# Side-chain swaps in a nanobody designed against an AlpA family regulator

The target is an AlpA family transcriptional regulator from Pseudomonadota, and the sequence used may represent one domain of the protein.

Target sequence: MQSQPVTLIRRVELQRRVGLSKSAIYDRLDPKSTRHDPSFPRPVSLGGGRAVGFLEHEVDAYIAALVEASRAAA

The binder is a nanobody (VHH) of 113 residues with three variable loops, CDR1 to CDR3. Residues are numbered sequentially along each chain, not by an antibody scheme.

Starting nanobody: QVQLQESGGGLVQPGGSLRLSCAASGTDISITILGWYRQAPGKERELVASIYGDGLTLYAESVEGRFTISRDNVKNTLYLQMNSLKPEDTAMYYCRDFTTRSWGQGTQVTVSS

Computed backbone of the complex, before any changes:
């Protein structure tokens, strides 16, 4: 059986990879924000508290789309 | 299972227009990152336009001002409006869902006098 491990990263690592501040990330996640982006990587609950992670493959897809678009515009 | 189906390609004269459609199933396009790619004979597949969940659109320099990417979240369908077509736009056009890494089967666009 081919394994498909799901890797979660925490907000600080997400910030480092996408180059966004904490507030910029929450703006993209907040449905009431003018900067809300439903296609931004969605948080996953890590248990009974408010701790969340982000699926690494969703973060990778978001970054890949940005890089490809930047390269096409050049 | 994600499925993407392109349509709307065809033969058109230079200066003409076409509207491509990409019907999606198995995914909600309102929360995905979508794009149109094209591949001309003997060339690598290249990104033409992309659209994000917040409505941000990005275009390749070669098509900016002539092509418009859009989507209809109710119909779960992605569009590419292509105006002022040139022979160099001749290619197989594919839609892609970046979030699910899915591709369509392609629709041929041929711009020839």
């Amino acid at each position: 059986m081919q394994s498909q491990p799901v890797t979660l990263i925490r907000r600080v690592e997400l910030q480092r990879r996408v180059g966004l501040s904490k507030s910029a990330i929450y703006d993209r996640l907040d449905p009431k924000s003018t900067r809300h982006d439903p296609s931004f990587p969605r948080p996953v609950s890590l248990g009974g508290g408010r701790a969340v992670g982000f699926l690494e493959h969703e973060v990778d897809a978001y970054i890949a789309a940005l890089v490809e678009a930047s390269r096409a515009a050049a | 299972q994600v499925q993407l189906q392109e349509s709307g390609g065809g033969l058109v004269q230079p200066g003409g227009s076409l509207r491509l459609s990409c019907a999606a199933s198995g995914t909600d396009i309102s929360i995905t990152i979508l794009g149109w790619y094209r591949q001309a004979p003997g060339k690598e597949r290249e990104l033409v336009a992309s659209i994000y969940g917040d409505g941000l659109t990005l275009y390749a320099e070669s098509v900016e001002g002539r092509f418009t990417i859009s989507r209809d979240n109710v119909k779960n369908t992605l569009y590419l409006q292509m105006n002022s077509l040139k022979p160099e736009d001749t290619a197989m056009y594919y839609c892609r869902d970046f979030t699910t890494r899915s591709w369509g089967q392609g629709t041929q666009v041929t711009v020839s006098s």

The site on the target comprises a loop region (Arg35 to Ser39, plus Arg42), one face of an alanine-rich helix (Ala61 to Ser70) and the C-terminal tail (Arg71 to Ala74). All structures and binding effects described here are inferred by computation, not observed in experiments.

Each mutant is built on, and compared with, the best design so far, called the template. Swapped residues always belong to the nanobody. The first template is the starting design, which has no reliably predicted binding pose.

## 1. Ile33→Trp

Ile33→Trp replaces a branched aliphatic side chain in CDR1 with a large aromatic one. Without a dependable pose, Ile33 has no assignable contacts. The calculation disfavors the mutant. Its placement on the target is also uncertain, so no particular interaction explains the result.

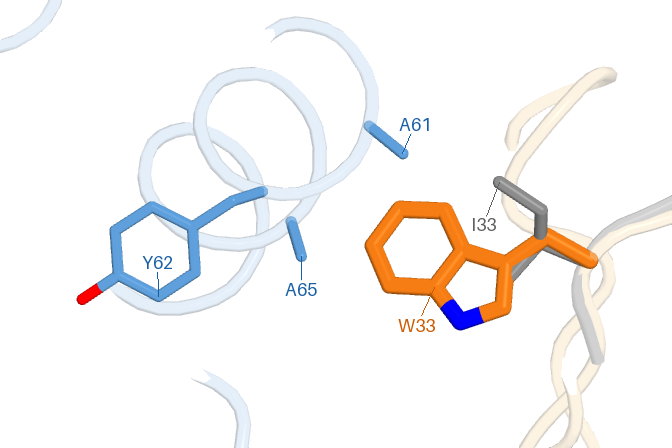
Ile33→Trp near target Ala61, Tyr62 and Ala65, with the old binder laid onto the new pose; close-ups show the old side chain in gray, the new one in orange and target residues in blue. Only one of the repeated predictions is pictured each time, with dashes for its possible hydrogen bonds; the discussion ignores those that don't recur across predictions.

## 2. Leu58→Asn

Leu58→Asn puts an amide in CDR2, in place of a leucine whose contacts are likewise undefined. This mutant is strongly favored by the calculation and becomes the template.

A credible pose emerges, with Asn58 hydrogen bonding to the backbone of target Ala69 and Ser70. Backbone groups at the end of a helix often lack partners within the helix. An amide can supply them and leucine cannot, which probably helps fix the nanobody in place.

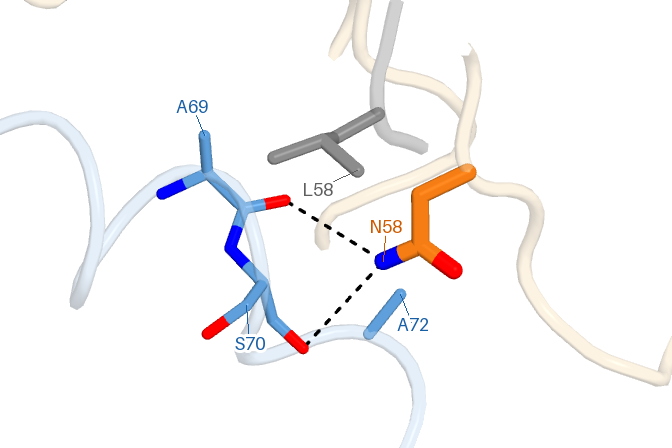
Leu58→Asn with target Ala69, Ser70 and Ala72.

## 3. Tyr59→Trp

Tyr59→Trp enlarges a CDR2 residue that only grazes target Ala72. The calculation is essentially indifferent, and the template keeps Tyr59. Tryptophan makes the same marginal contact, suggesting that the larger ring finds no additional surface to cover.

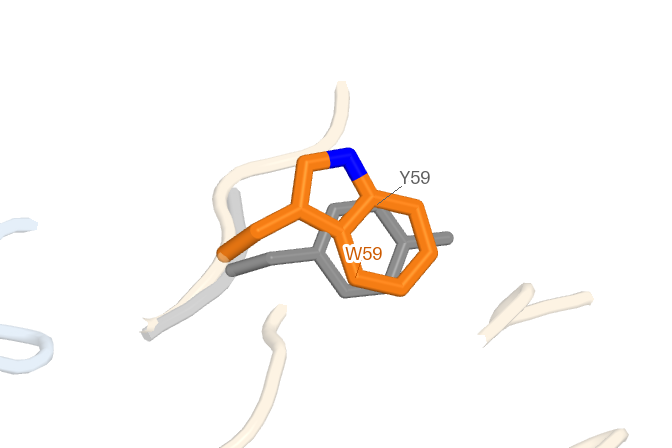
Tyr59→Trp, with no target residue near enough to be drawn.

## 4. Ser30→Val

In CDR1, Ser30→Val removes a hydroxyl from a residue that brushes target Pro38. The mutant comes out about level with the template and is not retained. Val30 has no persistent contact with the target, consistent with a position at the rim of the interface.

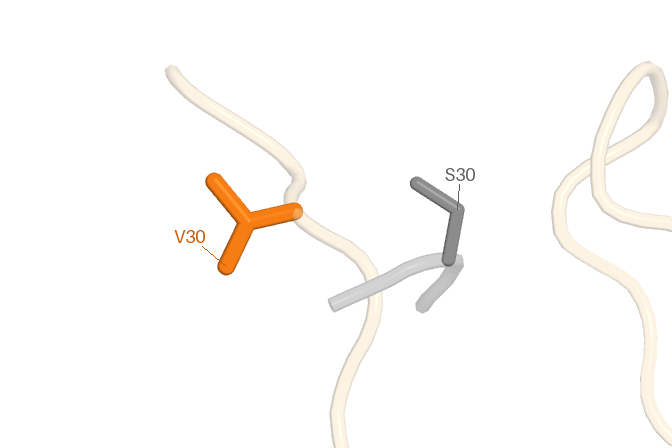
Ser30→Val with the old binder laid onto the new pose and no target residue within drawing range.

## 5. Arg96→Leu

Arg96→Leu alters the CDR3 residue that forms a salt bridge with target Glu68. The swap is heavily disfavored by the calculation, and the pose becomes unreliable. Leucine offers neither charge nor hydrogen bonds to the glutamate, so the salt bridge is likely to be one of the anchors of the complex.

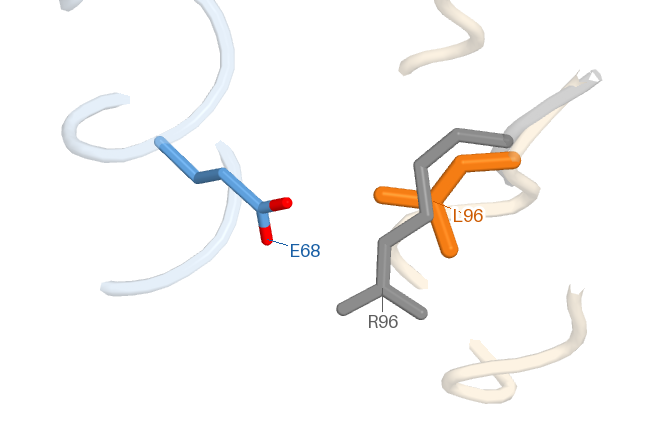
Arg96→Leu and target Glu68, with the mutant laid onto the earlier design's pose.

## 6. Tyr52→Leu/Gly53→Ser

Tyr52→Leu/Gly53→Ser changes two adjacent CDR2 residues. Tyr52 rests against target Leu66 and Ala69 and hydrogen bonds to the backbone of Ala69 and Ser70, while Gly53 lightly touches target Asp37, Pro38 and Ser39. The calculation disfavors the pair by a wide margin.

No dependable pose remains. Leucine cannot reproduce the tyrosine's hydrogen bonds, and serine adds volume beside the target loop, but this mutant does not separate the two effects.

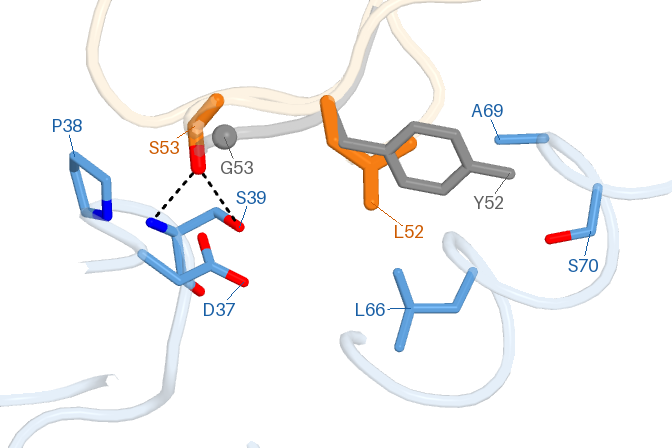
Tyr52→Leu/Gly53→Ser with target Asp37, Pro38, Ser39, Leu66, Ala69 and Ser70.

## 7. Phe98→Leu

Phe98→Leu trims a CDR3 side chain that lies against Ala65, Glu68 and Ala69 of the target helix. The calculation favors the mutant, which becomes the template alongside its inherited Asn58.

Leu98 covers the same three residues, and nanobody Glu61 gains a contact with target Ala74. A smaller, more flexible hydrophobe may sit better on this alanine-rich face, although the unchanged local contacts leave that unproven.

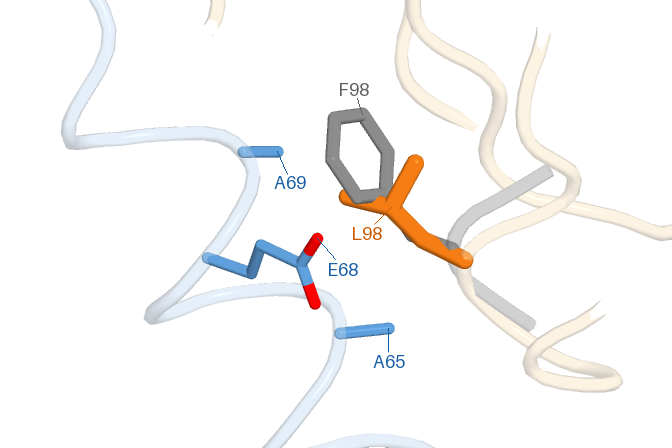
Phe98→Leu against target Ala65, Glu68 and Ala69.

## 8. Ser30→Val

Ser30→Val is now made in the template containing Leu98, where Ser30 still just reaches target Pro38. In this background the swap is disfavored by the calculation.

Val30 skims target Pro38 and Ser39, while nanobody Ile33 loses its packing against target Leu66. Because the same swap is neutral in mutant 4, the cost may reflect a small, context-dependent shift of CDR1.

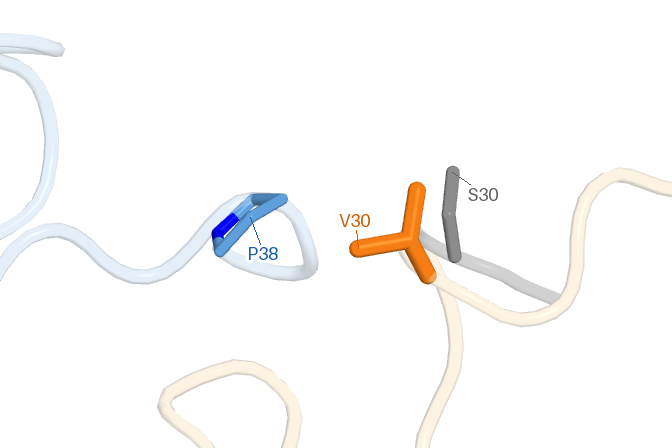
Ser30→Val beside target Pro38.

## 9. Ile31→Arg/Asp54→Thr

Ile31→Arg/Asp54→Thr changes two residues facing the target loop region: Ile31 in CDR1 contacts Pro38, and Asp54 in CDR2 contacts Asp37. The double mutant is favored by the calculation, and both swaps enter the template.

Thr54 still lies against target Asp37, plausibly relieving repulsion between two carboxylates. Arg31 now packs against target Arg42, which brings two positive charges together and does not obviously explain a gain. Neither swap is tested alone, so neither can take the credit.

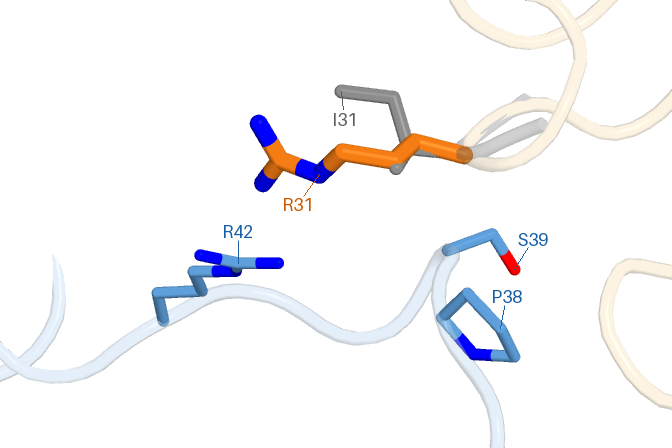
Ile31→Arg with target Pro38, Ser39 and Arg42.

## 10. Gly53→Arg

Gly53→Arg introduces a long, positively charged side chain where glycine skirts target Asp37, Pro38 and Ser39. The calculation strongly disfavors it, and the nanobody can no longer be placed with confidence. Although Asp37 is a potential charge partner, there is probably too little room for arginine, or this part of CDR2 needs the backbone freedom of glycine.

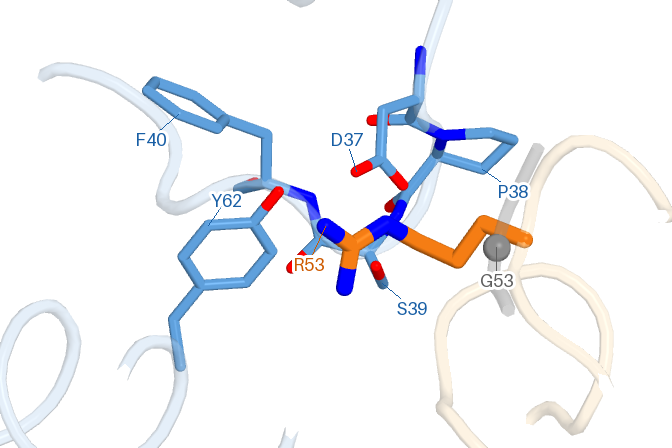
Gly53→Arg near target Asp37, Pro38, Ser39, Phe40 and Tyr62, with the mutant laid onto the earlier design's pose.

## 11. Gly53→Leu

Gly53→Leu presents a shorter, uncharged side chain to the target loop that glycine lightly touches. This swap too is sharply disfavored, with no trustworthy pose. Similar results for a charged and a nonpolar residue point to size or backbone geometry as the likely constraint.

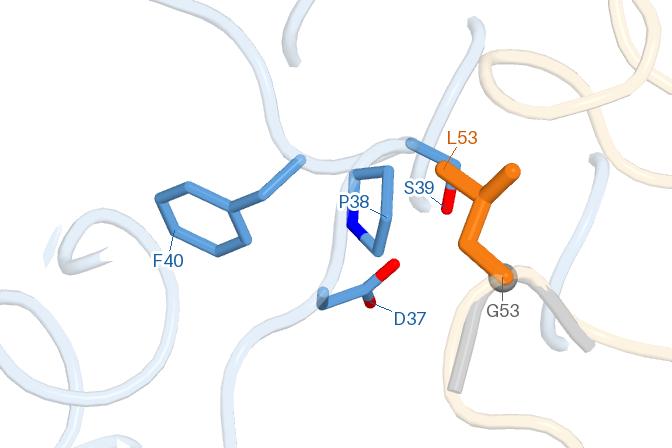
Gly53→Leu near target Asp37 through Phe40, with the mutant laid onto the earlier design's pose.

## 12. Gly53→Met/Leu98→Lys

Gly53→Met/Leu98→Lys combines a flexible side chain beside the target loop with a charge in place of the leucine covering target Ala65, Glu68 and Ala69. By the calculation, the mutant is greatly disfavored.

The pose is again undefined. Methionine may crowd the loop, and lysine may suit the alanine surface poorly despite nearby Glu68. Since other bulky residues at position 53 suffice to disrupt the pose, little can be concluded about Lys98.

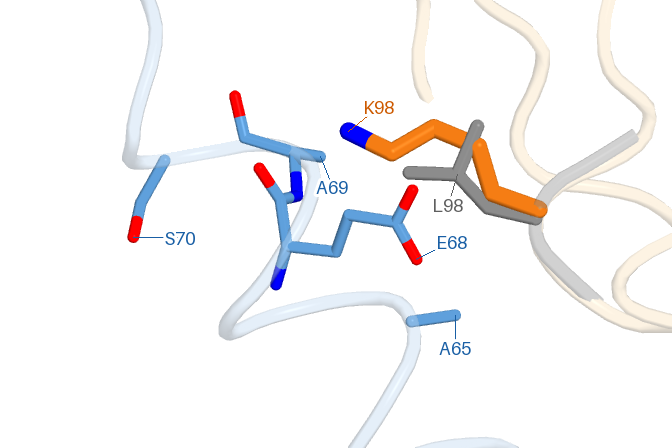
Leu98→Lys with target Ala65, Glu68, Ala69 and Ser70, the mutant laid onto the earlier design's pose.

## 13. Asn58→Gly

Asn58→Gly removes the side chain from the residue that hydrogen bonds to the backbone of target Ala69 and Ser70. The calculation disfavors the change.

Gly58 makes only a glancing contact with target Ala72. Three framework interactions also disappear: Glu46 with target Ala73, Ala60 with target Ala72, and the backbone hydrogen bond from Leu47 to target Ala73. By holding the helix end, Asn58 appears to help position the tail against the framework.

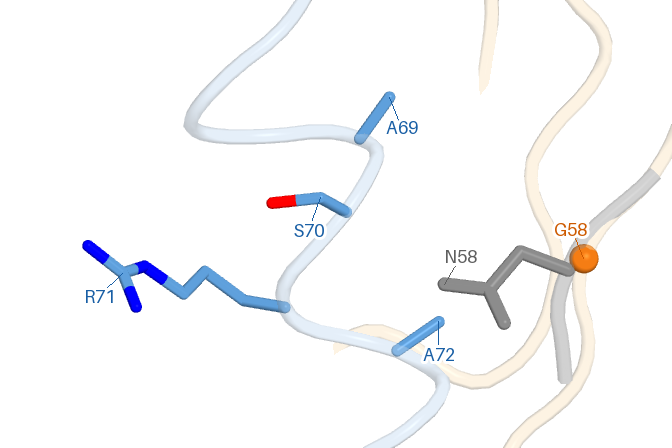
Asn58→Gly with target Ala69, Ser70, Arg71 and Ala72.

## 14. Asn58→Asp/Arg96→Ser

Asn58→Asp/Arg96→Ser alters both the hydrogen-bonding partner of target Ala69 and Ser70 and the arginine that packs and pairs with target Glu68. The combination is severely disfavored by the calculation and yields no reliable pose.

Aspartate resembles asparagine in shape, but its charged side chain cannot donate hydrogen bonds to backbone carbonyls. Serine cannot form the salt bridge. Either loss could contribute, and their shares are unknown.

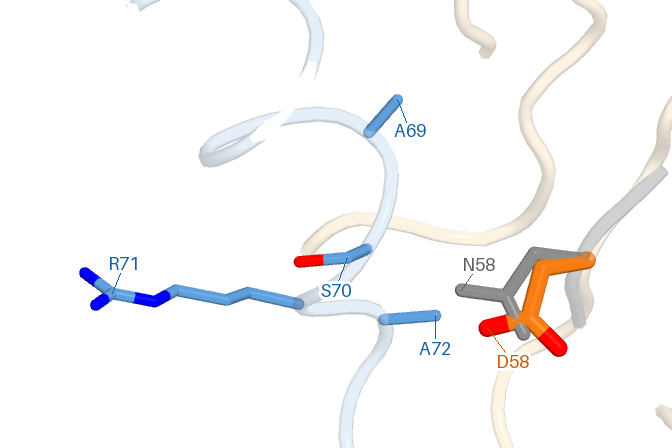
Asn58→Asp with target Ala69 through Ala72, the mutant laid onto the earlier design's pose.

## 15. Gly53→Ser/Leu98→Val

Gly53→Ser/Leu98→Val adds a small polar group where glycine brushes the target loop and shortens the side chain lying on target Ala65, Glu68 and Ala69. The calculation strongly disfavors this mutant.

Ser53 hydrogen bonds to target Asp37 and Ser39 and packs against Pro38, but Val98 no longer reaches target Ala69. Nanobody Ile33 loses target Tyr62, Glu46 loses Ala73, and Asn58 loses its hydrogen bond to Ser70. The new loop contacts seem to come at the expense of the fit along the helix and tail.

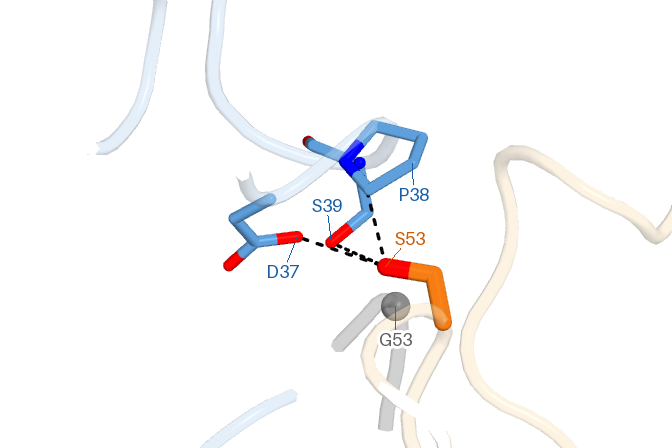
Gly53→Ser, in the double mutant, with target Asp37, Pro38 and Ser39.

## 16. Gly53→Ser

Gly53→Ser alone replaces the glycine bordering target Asp37, Pro38 and Ser39, leaving Leu98 intact. The single swap is disfavored by the calculation, though less than the preceding pair.

Ser53 makes the same loop contacts, and nanobody Ala60 gains a backbone hydrogen bond to target Ala72. However, Ile33 loses target Tyr62, and both the Glu46 contact and the Leu47 backbone hydrogen bond to target Ala73 disappear. Even a small side chain here apparently shifts the interface. The milder penalty suggests that Val98 adds a cost of its own in mutant 15.

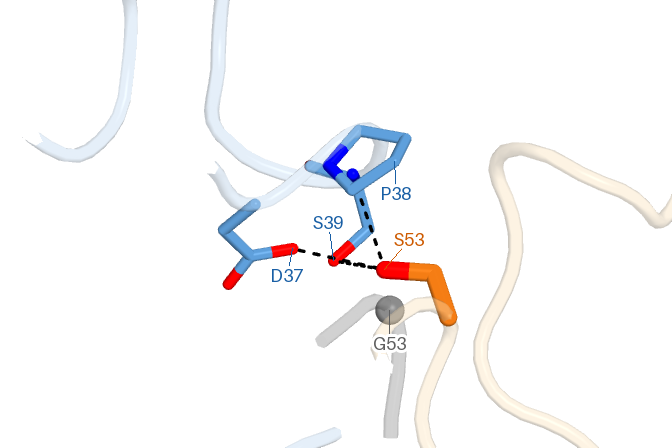
Gly53→Ser, as a single swap, with target Asp37, Pro38 and Ser39.

## 17. Thr54→Ile/Tyr59→Asp

Thr54→Ile/Tyr59→Asp makes the residue against target Asp37 nonpolar and puts a negative charge on the one grazing target Ala72. The pair is disfavored by the calculation.

Ile54 still contacts Asp37, and Asp59 barely reaches Ala72 and Ala73. Nanobody Asn58 picks up a contact with target Ala73 but loses its hydrogen bond to Ser70, while Glu46 and Leu47 lose their interactions with Ala73. A disturbed grip on the tail is a plausible cause, but it cannot be assigned to either swap.

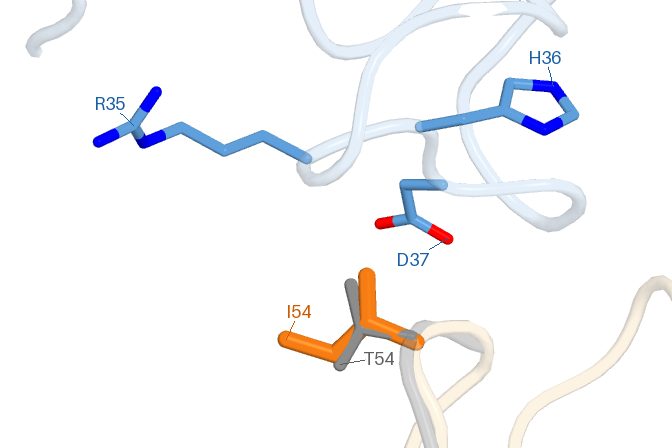
Thr54→Ile with target Arg35, His36 and Asp37.

## The resulting design

The best design overall is mutant 9, carrying Ile31→Arg/Asp54→Thr/Leu58→Asn/Phe98→Leu. The calculation strongly favors it over the starting nanobody, and its interface is predicted with confidence.

Final nanobody: QVQLQESGGGLVQPGGSLRLSCAASGTDISRTILGWYRQAPGKERELVASIYGTGLTNYAESVEGRFTISRDNVKNTLYLQMNSLKPEDTAMYYCRDLTTRSWGQGTQVTVSS

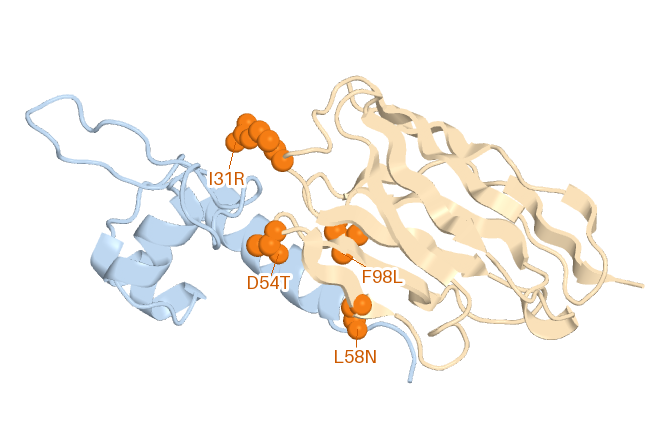
The whole final complex, with the target in pale blue, the nanobody in pale orange and side chains that differ from the start as orange spheres.

## What the predictions favor against this target

The modelled interface centers on the target helix. The predictions favor an amide at nanobody position 58, hydrogen bonding to the backbone of target Ala69 and Ser70, and an arginine at 96, pairing with target Glu68. At 98 they prefer a medium-sized hydrophobe, leucine over phenylalanine and probably over valine. Nanobody Ile33 and Tyr52 cover the helix around Leu66, while Tyr37 hydrogen bonds to Glu68 and Ser50 to the Ala69 backbone, although these residues' individual contributions are not established.

The target tail lies along framework residues Glu46, Leu47, Ala60 and Glu61, and several disfavored mutants lose contacts there. Beside the target loop, the predictions favor glycine at 53 and, as a pair, Arg31 with a neutral Thr54.

The changes to avoid are adding a side chain at 53, even one that makes new hydrogen bonds, and removing the amide at 58 or the positive charge at 96. Valine at 30 and tryptophan at 59, both at the rim, bring no predicted benefit.